# Designing a minibinder against an Acidimicrobiia transcriptional repressor

This site posed a mixed chemical problem. A greasy patch of aromatic and aliphatic side chains lay beside a strand with exposed backbone groups and an acidic tail. A binder had to cover the patch while offering partners to the polar groups around it. The target was a transcriptional repressor from an Acidimicrobiia bacterium, and the starting binder was a three-helix protein of 63 residues.

Target sequence: MSRLRLDAFLDAMRQGGLRITTPRRIIARNLLAMDGHVTGQRLAQRVRNEAPEIDESTVYRFLDSVSALGLTVHRQLDSGPAVHHLADDAHVHLICTNCGQLQEVPESAFRMLTTEFTNQYGFTIRPEQFAVEGLCASCVDDASG

Starting binder: MSRKERRRERIRKLIEYLKTKPPEIALFNAIVTLMVAIRAGASEETVRTLANAVTYFSRKVAQ

The predicted pose of the binder on its target:
């Protein structure tokens, strides 16, 4: 990850009215280092490994703050913790309602289906803004035994 | 409880859960689950059950 990306994120935080403290800089750096998706628990673990003095509640408050500024988006999953993404990271979360497995799939994998929903039903689905709940391959496929 | 009976129960539970969602979301999630099942090589019974669910939710979405 380039320093330019971190600097841009910190600048966006400043423009949103957040002071850049040492804990917030550390949390932001770790958030950016976690490509794809992050839960508050995973981020807190990574931050604590680098800076043990930063407690978990500080990480959750950071995530709330940057989400309120629109720098991240998150999903409130029925069977799991909230998953946070950078605002321009277009991924879809698939969650298995049986086993809780979470899979991250590029938004492009759903483009044909979302286009068909718009064409057929006049309904625009934005799968990056919610969890797609179903069954994973293991839970839907009762492998021949 | 057999493996087939446990599989049927998982699919039934999903379909009942999806009935609690807005019909457009239920339909989308049912279609995605059907696609997963087809790619996984799921049994004819499983594919048929999910396809019936897709049909059911499609009718719910219809104007």
């Amino acid at each position: 990850m380039s320093r330019l990306r971190l600097d841009a994120f910190l600048d966006a935080m400043r423009q949103g009215g957040l002071r850049i403290t040492t804990p917030r800089r550390i949390i932001a750096r770790n958030l950016l280092a976690m490509d794809g998706h992050v839960t508050g628990q995973r981020l807190a673990q990574r931050v604590r490994n680098e800076a043990p003095e930063i407690d978990e509640s500080t990480v959750y408050r950071f995530l709330d703050s940057v989400s309120a500024l629109g720098l991240t988006v998150h999903r409130q999953l029925d069977s799991g913790p909230a998953v946070h993404h950078l605002a321009d990271d277009a991924h879809v979360h698939l969650i298995c309602t049986n086993c809780g497995q979470l899979q991250e799939v590029p938004e492009s994998a759903f483009r044909m289906l979302t286009t068909e929903f718009t064409n057929q039903y006049g309904f625009t689905i934005r799968p990056e803004q919610f969890a797609v709940e179903g069954l994973c391959a293991s839970c839907v496929d009762d492998a021949s035994g | 409880m057999s493996r087939k009976e446990r599989r049927r129960e998982r699919i039934r539970k999903l379909i009942e859960y999806l009935k609690t969602k807005p019909p457009e979301i239920a339909l989308f999630n049912a279609i995605v689950t059907l696609m997963v099942a087809i790619r996984a090589g799921a049994s004819e019974e499983t594919v048929r059950t999910l396809a019936n669910a897709v049909t059911y939710f499609s009718r719910k979405v219809a104007q």

All structures and changes in binding described here were computed by a predictive model, and none was measured. Positions up to 63 refer to the binder, and those above 90 to the target.

At the start, the binder's second helix laid F28, I31 and V32 on the patch formed by target F110, L113, F117 and V132, while N29 hydrogen-bonded to the backbone of target E133. The first helix ran past the target's strand toward its tail, and the third reached target Y121.

## Round 1: I to L at position 31, V to F at position 32

This pair of mutations was predicted to be unfavorable and was dropped. In the second helix, L31 met target L113 and F117 just as isoleucine had. F32 kept valine's contacts with target F110 and V132 and also reached L94. More hydrophobic contact thus brought no benefit, though neither mutation could be blamed individually.

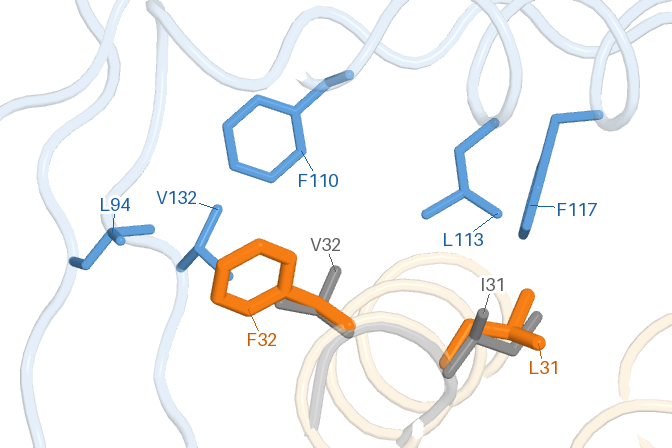
V to F at position 32 and I to L at position 31 are shown with target L94, F110, L113, F117 and V132, with old side chains gray, new ones orange and target residues blue. Only one of the repeated predictions is pictured each time, with dashes for its possible hydrogen bonds; the text counts only contacts that most of the models share.

## Round 2: K to T at position 21, I to L at position 31

Modelled binding was weaker than for the best design so far, still the starting sequence. K21, in the loop after the first helix, had formed a salt bridge with target E133, whereas the short, neutral threonine made no lasting contact. L31 again kept the same partners. The lost charge pair was a plausible cause, but leucine had now appeared in both setbacks.

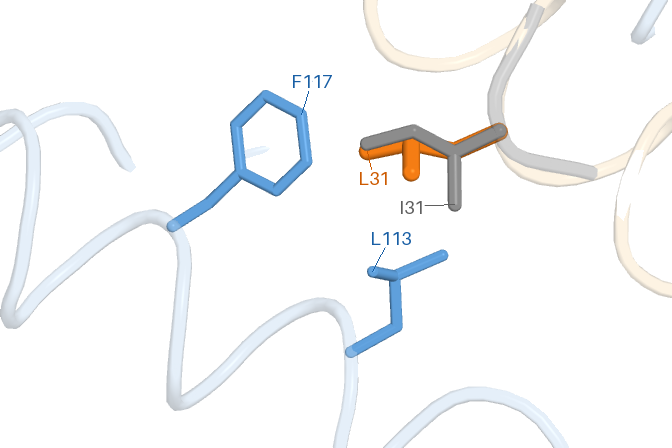
I to L at position 31 is shown with target L113 and F117.

## Round 3: Y to K at position 17, E to W at position 24

This variant was predicted to enhance affinity and became the best design so far. In the first helix, Y17 had lain against target T97 and hydrogen-bonded to E133. Lysine gave up T97 but formed a salt bridge with E133. In the second helix, tryptophan extended glutamate's contact with target F123 to I125, putting a broad ring where a charge had faced greasy side chains. Binder F28 also gained target F110 and F130 while losing T114. Both mutations made chemical sense, and their contributions were not separated.

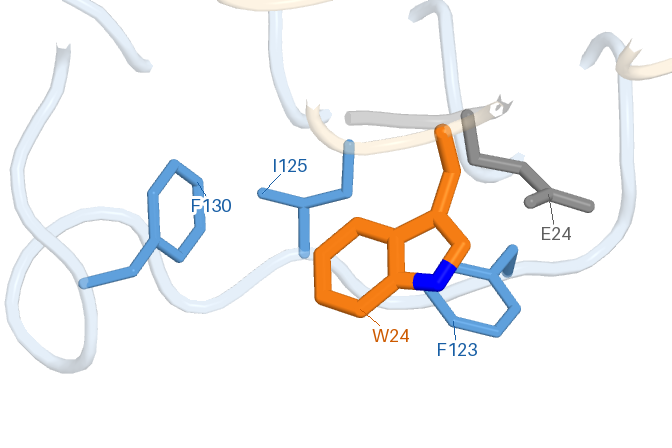
E to W at position 24 is shown with target F123, I125 and F130.

## Round 4: K to E at position 21, T to Q at position 33

The computed effect was unfavorable, and neither mutation was kept. E21 replaced the salt bridge to target E133 with a nearby like charge. In the second helix, Q33 reached target G134 and L135, which threonine had only grazed, and hydrogen-bonded to the L135 backbone. However, binder N29 lost its bond to the E133 backbone. Together with round 2, this suggested a preference for positive charge at position 21.

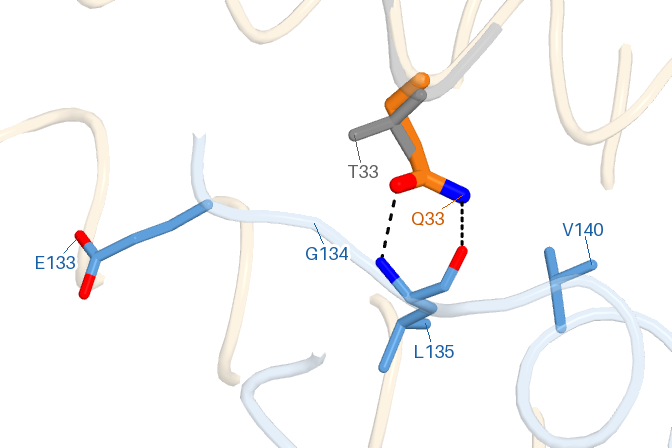
T to Q at position 33 is shown with target E133, G134, L135 and V140.

## Round 5: R to L at position 10, V to W at position 36

Predicted binding was far weaker than for the round 3 design, which stayed in place. R10, in the first helix, had lain along target N98, L135 and C139, bonding to the C139 backbone and pairing with D142. V36, in the second, had rested on target C136 and A137. The variant could not be placed reliably on the target, so its contacts were unknown. Lost polar bonds or crowding by tryptophan could have been responsible.

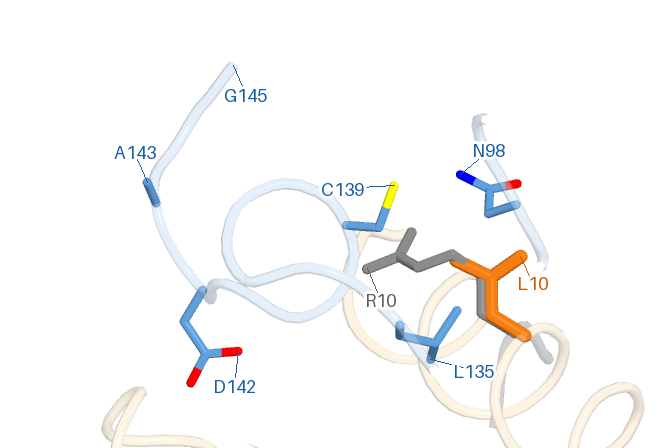
R to L at position 10 is shown with target N98, L135, C139 and D142.

## Round 6: R to N at position 10, K to Q at position 17

The model marked this variant as strongly affinity-lowering, and it was discarded. N10 kept the hydrogen bond to the backbone of target C139 but lost the packing against that residue and the salt bridge to D142. Q17 touched target T97 instead of pairing with E133. Removing two positive charges opposite an acidic surface probably accounted for the decline.

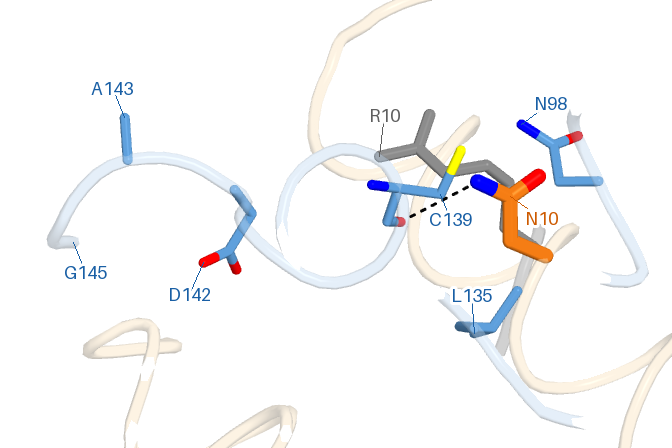
R to N at position 10 is shown with target N98, L135, C139 and D142.

## Round 7: A to V at position 37

This mutation was unfavorable in the prediction and was not kept. Valine touched target V140 as alanine had, but elsewhere in the second helix V36 lost target C136 and N29 lost its hold on E133. The branched side chain may have nudged the helix away from the target's strand.

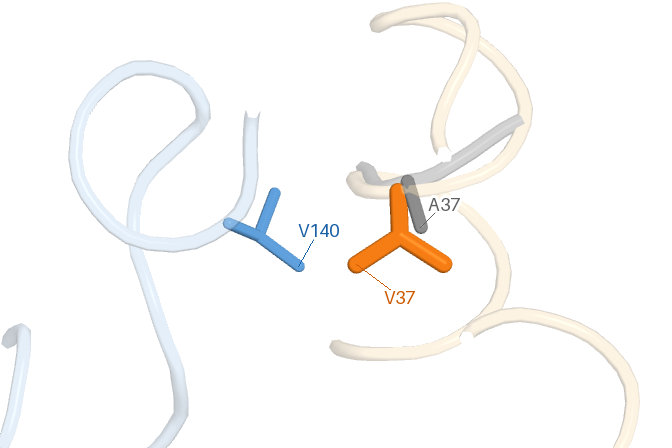
A to V at position 37 is shown with target V140.

## Round 8: I to Q at position 31, A to M at position 62

The pair was predicted to bind more strongly than the best design so far, and both mutations were carried forward. Q31 stayed against target L113 but let go of F117. Near the end of the third helix, methionine reached target Y121, where alanine had made no persistent contact. That new packing may have helped, but the contacts offered no clear benefit from glutamine.

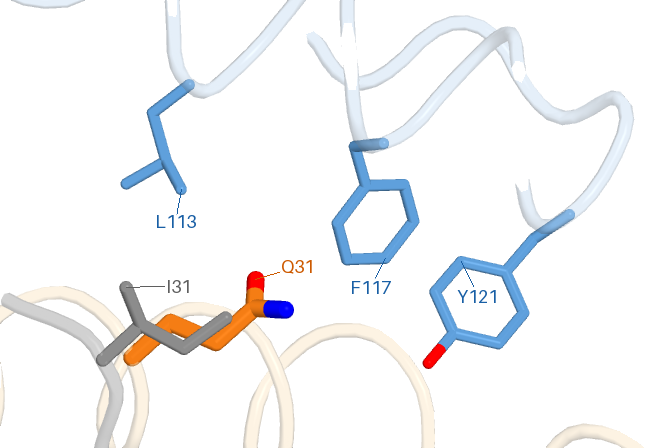
I to Q at position 31 is shown with target L113, F117 and Y121.

## Round 9: R to M at position 10

This variant was computed to preserve affinity, so arginine stayed. Methionine kept the packing against target N98, L135 and C139 without the backbone hydrogen bond, and binder T33 gained contact with L135. In the round 8 design, R10 had no salt bridge to target D142 to lose. A long, flexible side chain apparently sufficed in this setting.

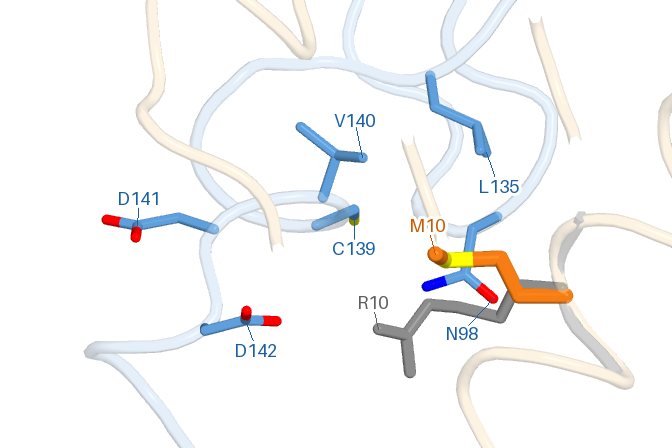
R to M at position 10 is shown with target N98, L135, C139 and D142.

## Round 10: A to V at position 40, S to A at position 58

These mutations had essentially no predicted effect and were not adopted. V40, late in the second helix, touched target A137 as alanine had, while binder A37 lost target V140. In the third helix, A58 replaced serine's hydrogen bond to target Y121 with simple packing. That bond seemed dispensable, unless the two mutations offset each other.

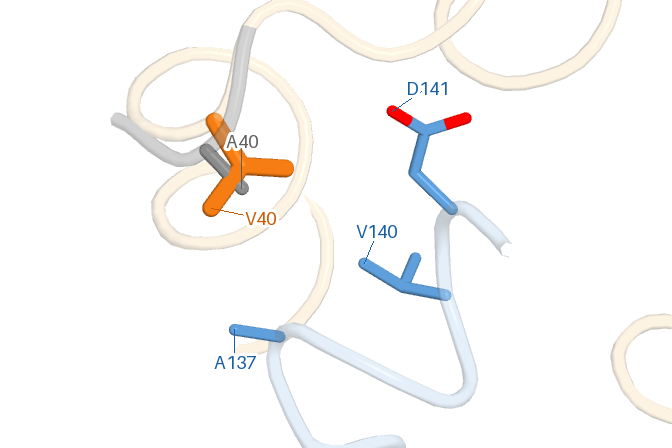
A to V at position 40 is shown with target A137, V140 and D141.

## Round 11: T to S at position 46

Modelled binding was equivalent to that of the best design so far, which was retained. T46, in the third helix, had only brushed target V140 and D141, and serine brushed V140 alone. A methyl group at this fringe seemed to matter little.

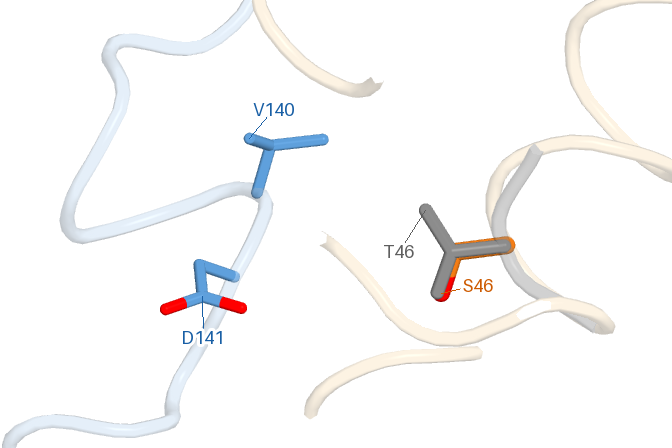
T to S at position 46 is shown with target V140 and D141.

## Round 12: I to Y at position 11, F to I at position 28

This variant was predicted to lower affinity sharply and was rejected. F28 had spanned target F110, L113, T114, F117, I125, P127, F130 and V132, but isoleucine reached only F117, I125 and F130. In the first helix, Y11 turned glancing contacts with target L135 and V140 into packing and bonded to the V140 backbone. Binder S43 and T46 also gained hydrogen bonds to target D141. These peripheral gains probably could not repay the loss of the central ring.

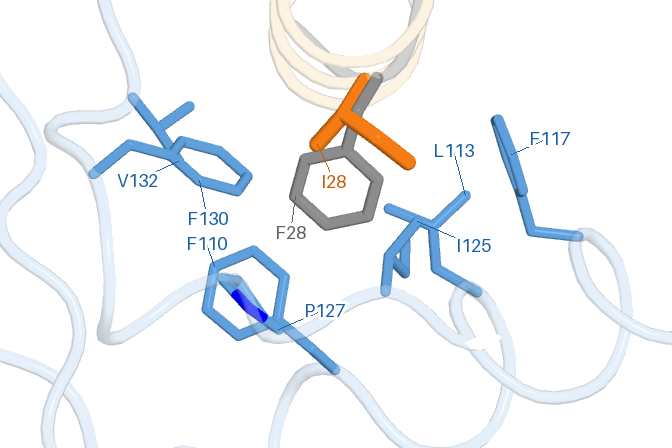
F to I at position 28 is shown with target F110, L113, F117, I125, P127, F130 and V132.

## Round 13: R to T at position 7, N to Y at position 29

The predicted effect was highly unfavorable, and the pair was dropped. R7, in the first helix, had formed a salt bridge with target D141, and N29 had fitted against target V132 and the E133 backbone. No dependable bound structure emerged for the variant. Tyrosine may have been too bulky beside the strand, and the missing charge may also have mattered.

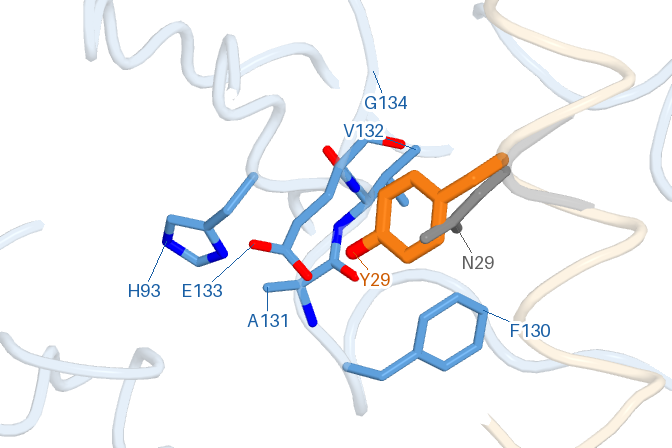
N to Y at position 29 is shown, with the variant laid onto the earlier design's pose, beside target H93, F130, A131, V132, E133 and G134.

## Round 14: V to I at position 32, M to Y at position 62

The pair was modelled as binding far more weakly than the round 8 design and was set aside. I32 added target L113 to valine's contacts with F110 and V132. Y62 kept methionine's contact with target Y121 and hydrogen-bonded to the Q120 backbone. These contacts did not explain the decline, although round 1 had also paired a larger residue at position 32 with a setback.

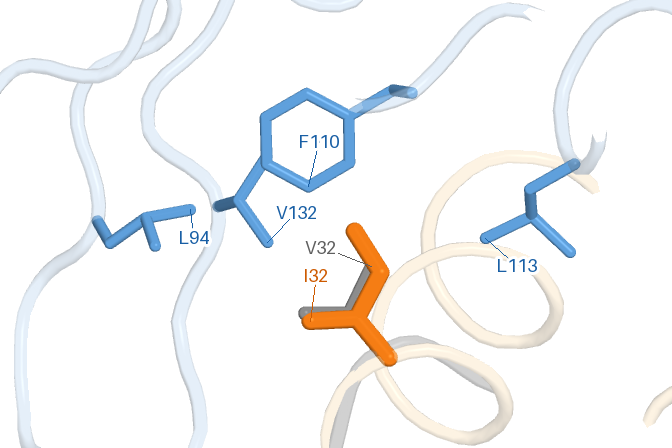
V to I at position 32 is shown with target L94, F110, L113 and V132.

## Round 15: S to E at position 58

The model classed this mutation as affinity-enhancing, making it the best design so far. Glutamate kept the hydrogen bond to target Y121 and also packed against it. Binder W24 shifted from target I125 to Y121, while binder V61 lost Y121 and R10 lost target L135. Serine had offered the bond and alanine the packing, so glutamate may have gained by providing both.

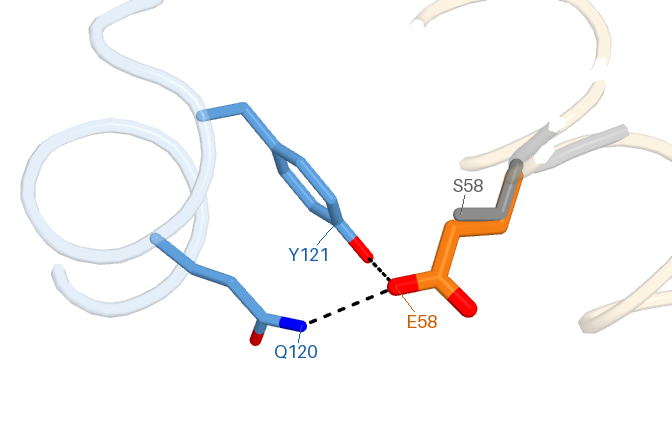
S to E at position 58 is shown with target Q120 and Y121.

## Round 16: L to M at position 14, V to F at position 36

These mutations were computed to be unfavorable and were not kept. In the first helix, M14 added target T97 to leucine's contacts with G134 and L135. F36 left target C136 and A137 for L94 and F110. Binder F28 lost F110, N29 lost its backbone bond, and Q31 moved from target L113 to F117 and Y121. As with tryptophan in round 5, a large ring at position 36 may have unsettled the second helix.

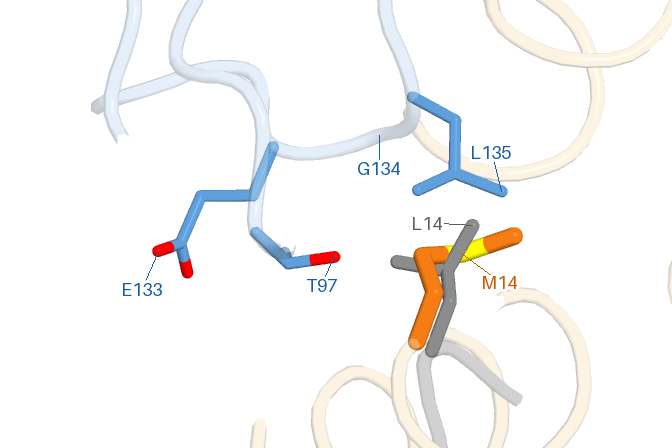
L to M at position 14 is shown with target T97, E133, G134 and L135.

## Round 17: R to M at position 7, N to M at position 29

Predicted binding was weaker than for the round 15 design, so both mutations were dropped. M7 lay against target V140 and D142 but could not replace arginine's salt bridge, which here went to D142. M29 added target F130 to its packing but lacked the hydrogen bond to the E133 backbone, and binder F28 lost target F110. As in round 13, both polar side chains changed together, leaving their separate importance unresolved.

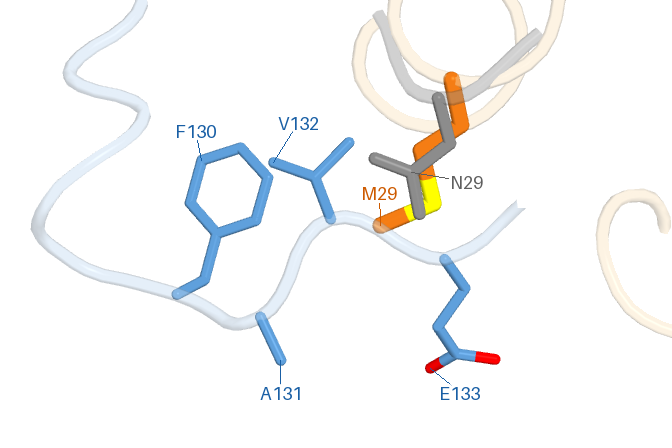
N to M at position 29 is shown with target F130, A131, V132 and E133.

## The final design

The best design overall came from round 15. It carried Y to K at position 17, E to W at position 24, I to Q at position 31, S to E at position 58 and A to M at position 62. Its predicted binding was far stronger than the starting design's, and its interface was modelled with confidence, although M62 no longer made steady contact with the target.

Final binder: MSRKERRRERIRKLIEKLKTKPPWIALFNAQVTLMVAIRAGASEETVRTLANAVTYFERKVMQ

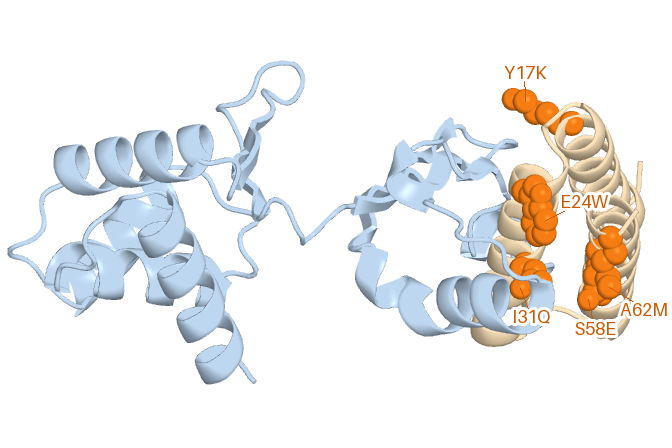
The whole final complex is shown with the target pale blue, the binder pale orange and the side chains that differ from the start as orange spheres.

## What this target wanted from a binder

The predictions favored a second helix with phenylalanine at position 28 in the middle of the hydrophobic patch, tryptophan at 24 against target F117, Y121 and F123, and asparagine at 29 bonded to the E133 backbone. Every variant that lost that bond fared worse. They also favored lysines at 17 and 21 beside target E133, arginine at 7 near the acidic tail, and a long side chain at 10. The one gain traced to a single mutation came from glutamate at 58, which both bonded to and packed against target Y121. Many of the other preferences rested on paired mutations and were less certain.

Glutamine was acceptable at position 31, and positions 40 and 46 tolerated the small changes tried. The predictions argued against larger residues at 32, 36 and 37, a smaller one at 28, and a negative charge facing target E133. Extra contacts were a poor guide whenever they came at the expense of the central ring or the bond to the target's strand.